User: The target is a nucleotidyl transferase AbiEii/AbiGii toxin family protein from the Microgenomates group.

Target sequence: MFTKGLSKQTQANLELLTKVSFVAKYYLAEGTALSLHFGHRFSHDLDFFSPHAEQPEVIISSLKDAGKLEIFQNDFKTFNGQLNKVKLSFFEYPYKLLNQTTQFQNIEISSTIDIGCMKIDAISSRGKKRDFIDLYTICQREKPLHELLDLFKKKYAEIEVNRLHLLKSFIYFDDAEEDVMPEMIETLD

Starting minibinder: LKSKTVPLKKMGVYDVSVRTEDGKELEFRAFAMLDYNGTATALGVAVLDGRDPGLMLLMEVDEDNWPEVTSATVELLETEEEFEVEEVVIRLPQ

Co-folded model of the target and the binder:
């Protein structure tokens, strides 16, 4: 695991969160999890996912004991906030992992394949340049896009995916190319 | 004026003309992304005047043979019916 893409405060928050019992029900995904796997870009937000969301009052009380907490949203499925000024989210997410997680400092980290499937889903919801860069990096290192698309279908088999909308989202890549470039660690050729 | 040897971008959008073995002539806009082996996967949506027919192009190209296509399939999204591809041509800028 590579920590060079994580800010000092993001790393400190991860250490704090290892001591928060409800966090064991969740796995880290999205940009920061991918940065831990590859070290390809900076990413600071901590986005956690679980099929079984923790109770809102448990989340608040546990996180207040861990640091300076700011709450933007806390319902039965979603927590959004900041811990020590770093964005922190906990999402209820019913879709099964394709691969086992790996541990980093007792935090469960999603696989690159599962992150890749989640990036395809993010692109269908009008992806940012960083989503395309992350998808490219996964496909460059792990699997061709068409194989990852087959795994995407497997991961989300129980929902009706609007395949036409998804395809249109990919061909709108030229619009995403005008988006803000993420801060890179590795040169993108 | 323009070179016909435009290099394959890491990620890009291209116009692609396809003829199926049963005689359909189709136009796609396709997103292509280069993988670790110098192969690119491209995904396209068929474009018809005033309609979206729900046809998907999946194709592979090799960076070393670009713009020649190594494989292509066309699928009707609603039914997943596949159409055999006889010819595929990537339209490059002049």
């Amino acid at each position: 695991m590579f920590t060079k893409g994580l800010s000092k405060q993001t790393q400190a928050n991860l250490e704090l969160l290892t001591k928060v019992s409800f966090v064991a029900k969740y796995y880290l995904a999205e940009g920061t999890a991918l940065s831990l796997h590859f070290g390809h870009r900076f990413s600071h937000d901590l986005d956690f996912f679980s099929p079984h969301a923790e109770q809102p009052e448990v989340i608040i009380s546990s996180l207040k004991d861990a640091g300076k907490l700011e709450i933007f949203q806390n319902d039965f499925k979603t927590f959004n906030g900041q811990l020590n000024k770093v964005k922190l989210s906990f999402f209820e997410y019913p879709y099964k992992l394709l691969n086992q997680t790996t541990q980093f400092q007792n935090i469960e980290i999603s696989s690159t394949i599962d992150i890749g499937c989640m990036k395809i889903d993010a692109i269908s919801s009008r992806g940012k340049k960083r989503d395309f860069i992350d998808l490219y990096t996964i496909c460059q290192r792990e699997k061709p896009l068409h194989e990852l698309l087959d795994l995407f279908k497997k991961k989300y088999a129980e929902i009706e995916v609007n395949r036409l909308h998804l395809l249109k989202s990919f061909i709108y890549f030229d619009d995403a190319e005008e988006d803000v470039m993420p801060e890179m660690i590795e040169t993108l050729d | 004026l323009k070179s016909k040897t435009v290099p394959l971008k890491k990620m890009g959008v291209y116009d692609v003309s396809v003829r199926t073995e049963d005689g359909k002539e189709l136009e796609f806009r396709a997103f292509a992304m280069l993988d670790y082996n110098g192969t690119a996967t491209a995904l396209g949506v068929a474009v018809l005047d005033g309609r979206d027919p729900g046809l998907m192009l999946l194709m592979e190209v090799d960076e070393d043979n670009w713009p020649e296509v190594t494989s292509a399939t066309v699928e009707l999204l609603e039914t997943e019916e596949e159409f055999e591809v006889e010819e595929v041509v990537i339209r490059l800028p002049q």

Advisor: All structures and binding effects discussed here are inferred by computation rather than measured.

User: Does the trial combining M11R, F31V and D52W compromise recognition of the target?

Advisor: Yes, predicted recognition is badly compromised, so the starting design remains the current lead. Binder M11 and F31 share a hydrophobic patch around target F132 and F173, while binder D52 forms a salt bridge with target K168. The variant cannot be placed reliably. Adding charge and removing a ring may spoil that patch, but no change is tested alone.

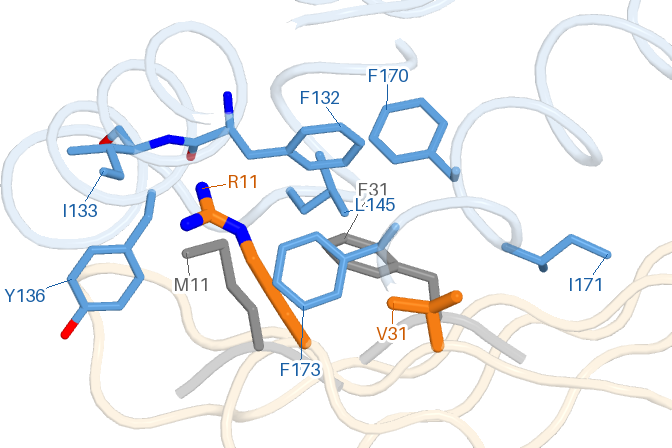
M11R and F31V are overlaid on the earlier pose near target F132, Y136, F170 and F173, with old side chains gray, new ones orange and target residues blue. Each close-up shows one of several predicted models, with close polar atoms joined by dashes; the text goes by what most predictions agree on, which may be fewer bonds.

User: I'm deciding whether to order the variant with E60T and E75K. Does it bind better or worse?

Advisor: Far better, by prediction, and it becomes the current lead. Binder position 60 loses its hydrogen bond to target H146, and position 75 trades a salt bridge with target R163 for a nearby like charge. Neither explains the gain. Elsewhere, binder Y36 gains a backbone hydrogen bond to target C139 and contact with target E142, which may compensate.

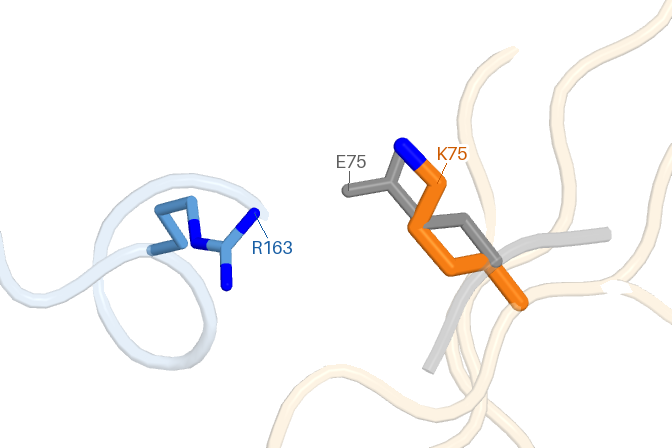
E75K is shown beside target R163.

User: Is the combination of K10F, G44V and M56D an upgrade?

Advisor: No, it is a large predicted downgrade. Binder F10 keeps target Y136 but exchanges D189 for L188. Binder V44 reaches target L145, H146 and L149, where glycine made little contact, and binder D56 replaces packing against target L167 with a salt bridge to R163. The binder shifts and loses its backbone bond to target C139, so the new contacts may reflect a poorer fit.

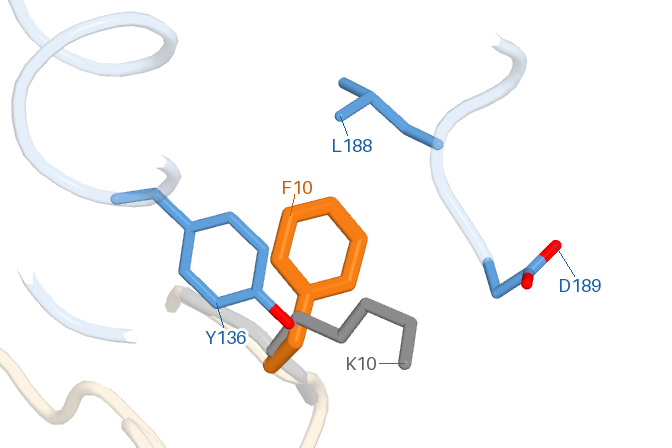
K10F is shown with target Y136, L188 and D189.

User: Should I prioritize Y36R with L77V when choosing binders to make?

Advisor: No, deprioritize it; predicted binding falls. Binder Y36 lies against target Q140, E142, K143 and P144 and bonds to the C139 backbone, whereas arginine retains only the Q140 contact. Binder V77 still meets target R163 and L164, making position 36 the likelier cause.

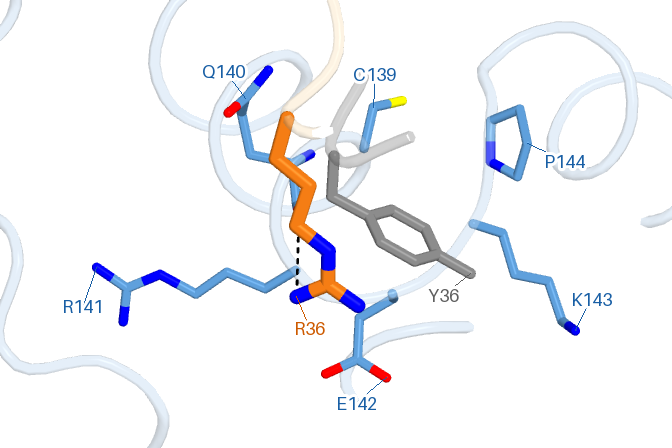
Y36R is shown along target C139 through P144.

User: Do L34Q, K75E and E80G together compromise recognition?

Advisor: No, predicted recognition improves, and this becomes the current lead. Binder E75 restores its salt bridge to target R163, while G80 gives up one to the same arginine. Binder position 34 bonds to target Q140 through its backbone either way, and binder T41 gains a hydrogen bond to the target H146 backbone. Relieving charge repulsion may help, though the credit cannot be divided.

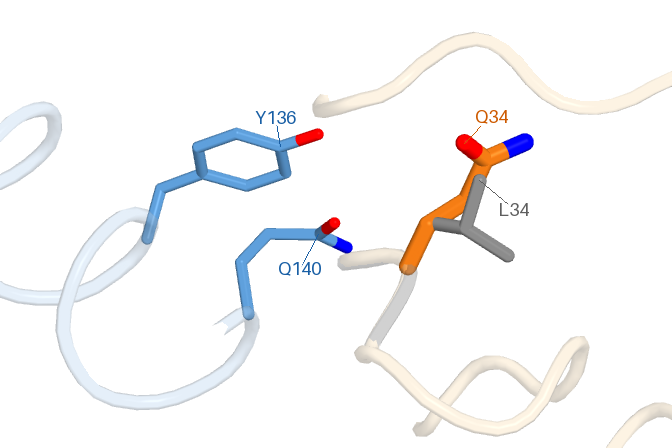
L34Q is shown near target Y136 and Q140.

User: Would a variant with M11V and T41Y bind better or worse than the current lead?

Advisor: Much worse; modelled binding drops sharply. Binder V11 no longer reaches target F132 as methionine does. Binder Y41 still rests on target L145 and H146 but loses threonine's hydrogen bonds to H146, and binder M33 loses target L145. Both reach and hydrogen bonding may matter here.

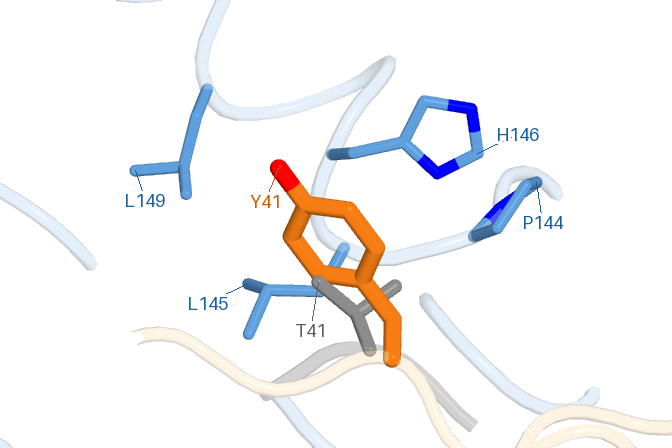
T41Y is shown with target P144, L145, H146 and L149.

User: Are R29K, Q34L and L43F an upgrade?

Advisor: No, a predicted downgrade. Binder position 29 still touches target I171, and position 34 keeps its backbone bond to target Q140. Binder F43 adds target L145 to leucine's contacts with L149, L167 and F170. The contacts do not explain the decline.

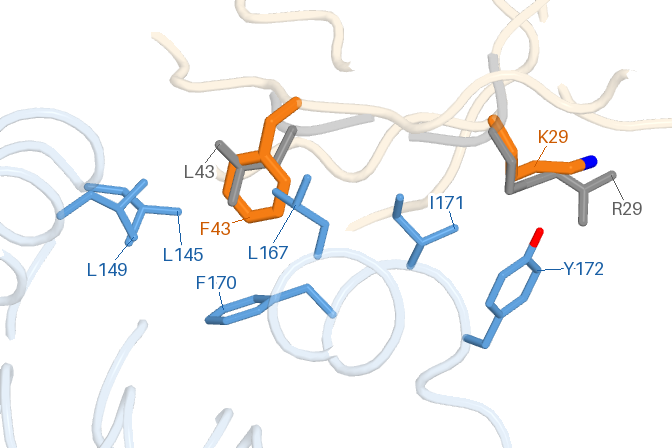
L43F and R29K are shown with target L145, L149, L167, F170 and I171.

User: Should I prioritize V13E with E75K?

Advisor: No, expected binding falls steeply. In the current lead, binder V13 sits against target I171 and F173, and binder E75 pairs with target R163. The variant has no dependable docking arrangement. Since E75K appears in an earlier lead, a charge on the hydrophobic patch is the stronger suspect, although V13E is not isolated.

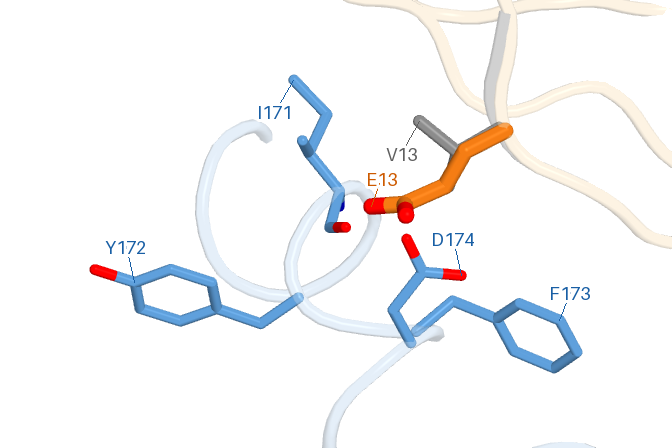
V13E is overlaid on the earlier pose beside target I171 through D174.

User: Does combining A30P, F31T and M56Q compromise recognition?

Advisor: Yes, severely, according to the prediction. Beforehand, binder A30 grazes target I171, binder F31 nestles among target F132, F170 and F173, and binder M56 meets target L167. Afterward, the binder's placement is uncertain. Proline may distort the strand, and the polar replacements may weaken hydrophobic packing.

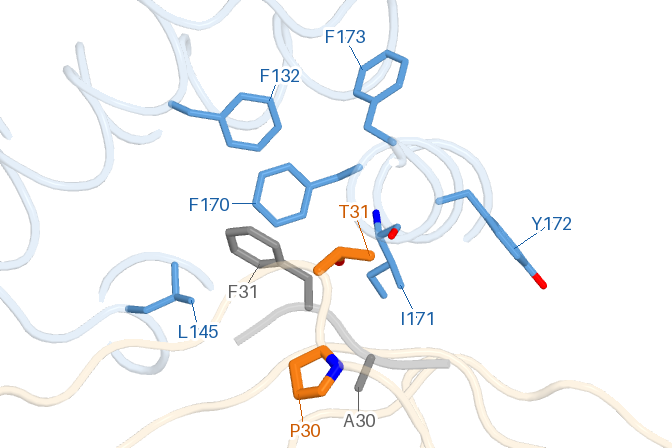
F31T and A30P are shown with target F132, F170, I171 and F173.

User: I'm considering ordering the N65G variant. Does it bind better or worse?

Advisor: Better; predicted binding improves, making it the current lead. Neither residue at binder position 65 makes lasting target contact, so the effect is presumably indirect. Binder V13, Y36 and V45 gain contacts with target D174, R141 and K168, respectively. Other interactions disappear, including the salt bridge from binder D52 to target K168, so the reason remains unclear.

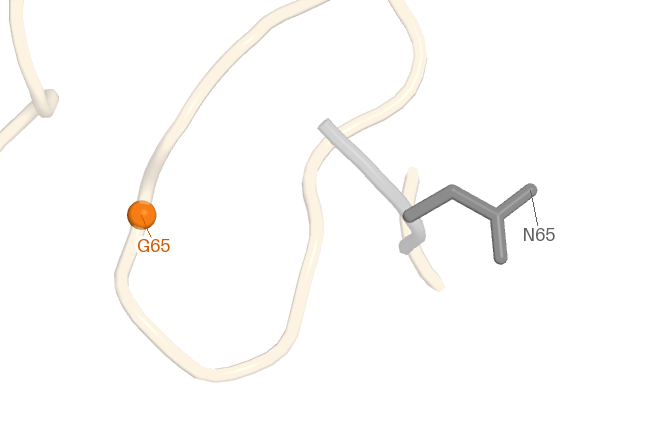
N65G is shown with the old binder overlaid on the new pose and no target residue close enough to draw.

User: Is Y36L an upgrade?

Advisor: No, more of a predicted sidegrade, so Y36 stays. Leucine preserves the backbone bond to target C139 and the packing along E142, K143 and P144, exchanging R141 for Q140. This suggests that the aromatic ring is dispensable if that arrangement survives.

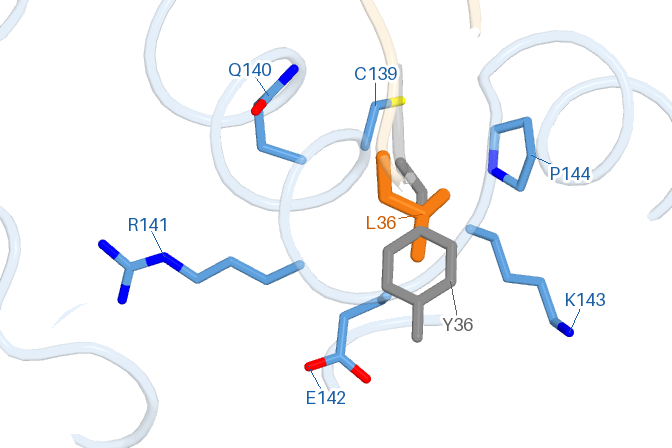
Y36L is shown along target C139 through P144.

User: Does L43V deserve priority?

Advisor: Not particularly; computed binding is about the same, and L43 stays. The shorter valine loses target L149 but keeps L167 and F170, which appears to be enough hydrophobic contact.

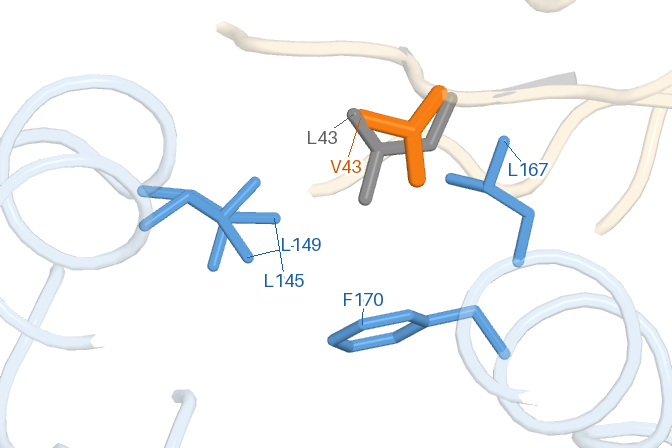
L43V is shown with target L145, L149, L167 and F170.

User: Does G44N compromise recognition?

Advisor: Yes, predicted recognition suffers greatly. Binder G44 only skims target L167 and I171, and asparagine merely brushes L167. That small difference does not explain the drop, but there may be little room for a side chain here.

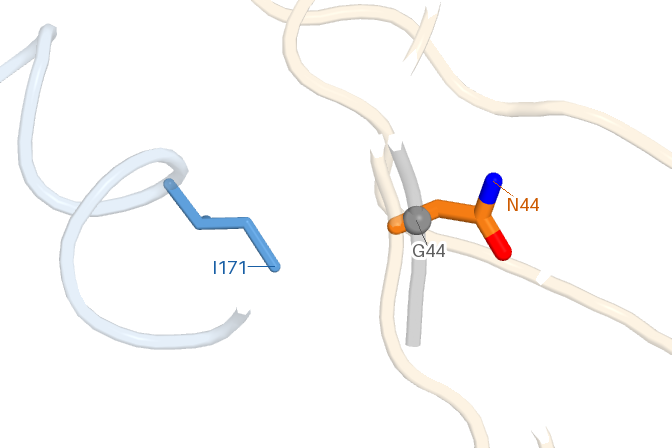
G44N is shown beside target I171.

User: If I order G44L instead, does it bind better or worse than the current lead?

Advisor: Far worse, in the prediction. Leucine also makes only glancing contact with target L167, while binder L43 trades target L167 for L145 and binder Y36 loses target R141. Polar and hydrophobic replacements both fare badly, suggesting that glycine's small size or backbone freedom matters.

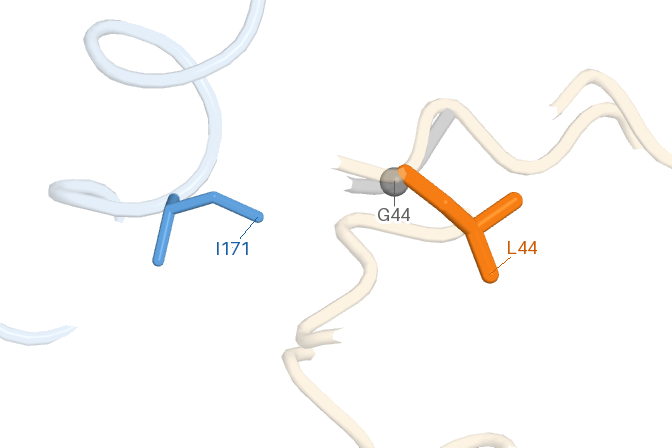
G44L is shown beside target I171.

User: Is the trial with M11I, D35I and Y36Q an upgrade?

Advisor: No, a modelled downgrade. Binder I11 loses target F132. Binder I35 packs against target C139, Q140 and P144 but lacks aspartate's hydrogen bonds to Q140 and L145. Binder Q36 bonds to target Q140 and D189, abandoning the C139 backbone bond and the packing from R141 to P144. Similar losses accompany M11V and Y36R, so several changes may contribute.

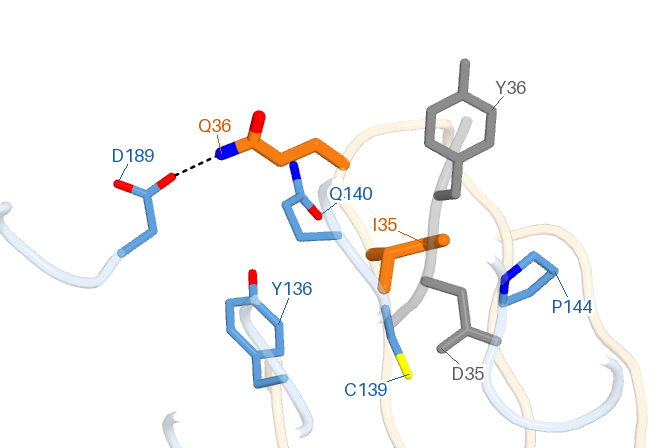
Y36Q and D35I are shown near target C139, Q140, P144 and D189, with the old binder overlaid on the new pose.

User: Should I prioritize L43F, G44D and L77R together?

Advisor: No, deprioritize them; predicted binding falls. Binder F43 again adds target L145, and D44 forms a salt bridge to target K168 that glycine cannot. Binder R77, however, gives up packing on target R163, L164 and L167 and brings positive charge near K168. Binder V13 also loses its target contacts. These costs plausibly outweigh the new bridge.

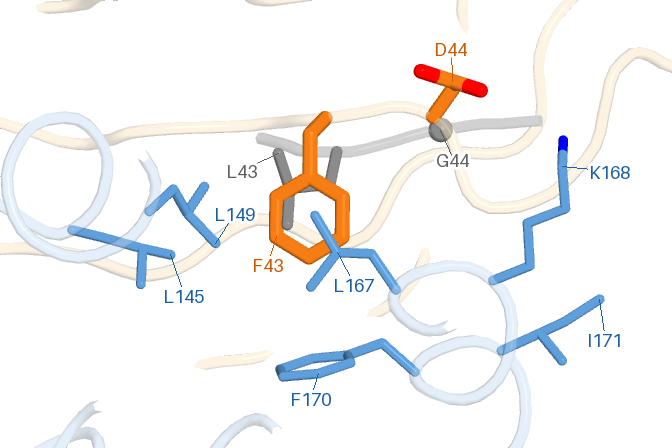
L43F and G44D are shown with target L145, L149, L167, K168 and F170.

User: Which design comes out best overall?

Advisor: The N65G lead, which also carries L34Q, E60T and E80G, with position 75 back to glutamate. It is predicted to bind far better than the start, and its interface is modelled confidently.

Final sequence: LKSKTVPLKKMGVYDVSVRTEDGKELEFRAFAMQDYNGTATALGVAVLDGRDPGLMLLMTVDEDGWPEVTSATVELLETGEEFEVEEVVIRLPQ

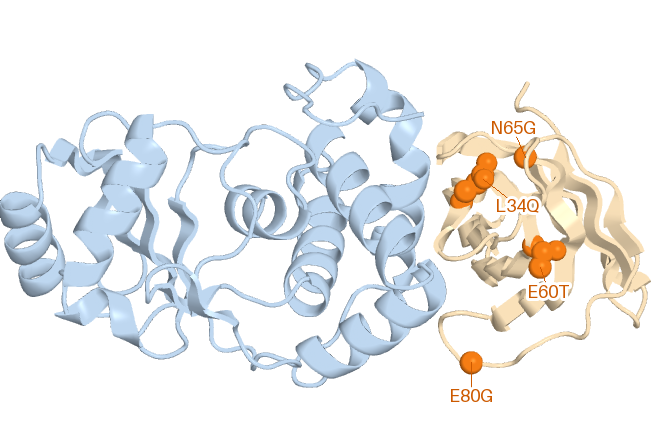
The final complex shows the target in pale blue and the binder in pale orange, with side chains that differ from the start as orange spheres.

User: What does this target want from a binder?

Advisor: The predictions favor a hydrophobic sheet face against the target's helices. Binder M11, V13 and F31 cover the patch formed by target F132, F170, I171 and F173, apparently suiting a long nonpolar chain, a small nonpolar one and an aromatic ring, respectively. Binder M33, L43, V45 and L77 extend that surface toward target L145 and L167, with valine also tolerated at 43.

Around it, they favor binder D35 hydrogen bonding to target Q140 and L145, tyrosine or leucine at binder position 36 preserving the backbone bond to target C139, and binder T41 against target H146. Binder E75 complements target R163, though that bridge seems dispensable. Glycine is favored at binder positions 44 and 65 despite little or no contact.

The clearest thing to avoid is replacing binder G44. The predictions also disfavor charge at binder 11 or 13, smaller residues at 31, arginine or glutamine at 36, and aromatics at 41 or 43, though those lessons come from combined changes and are less certain.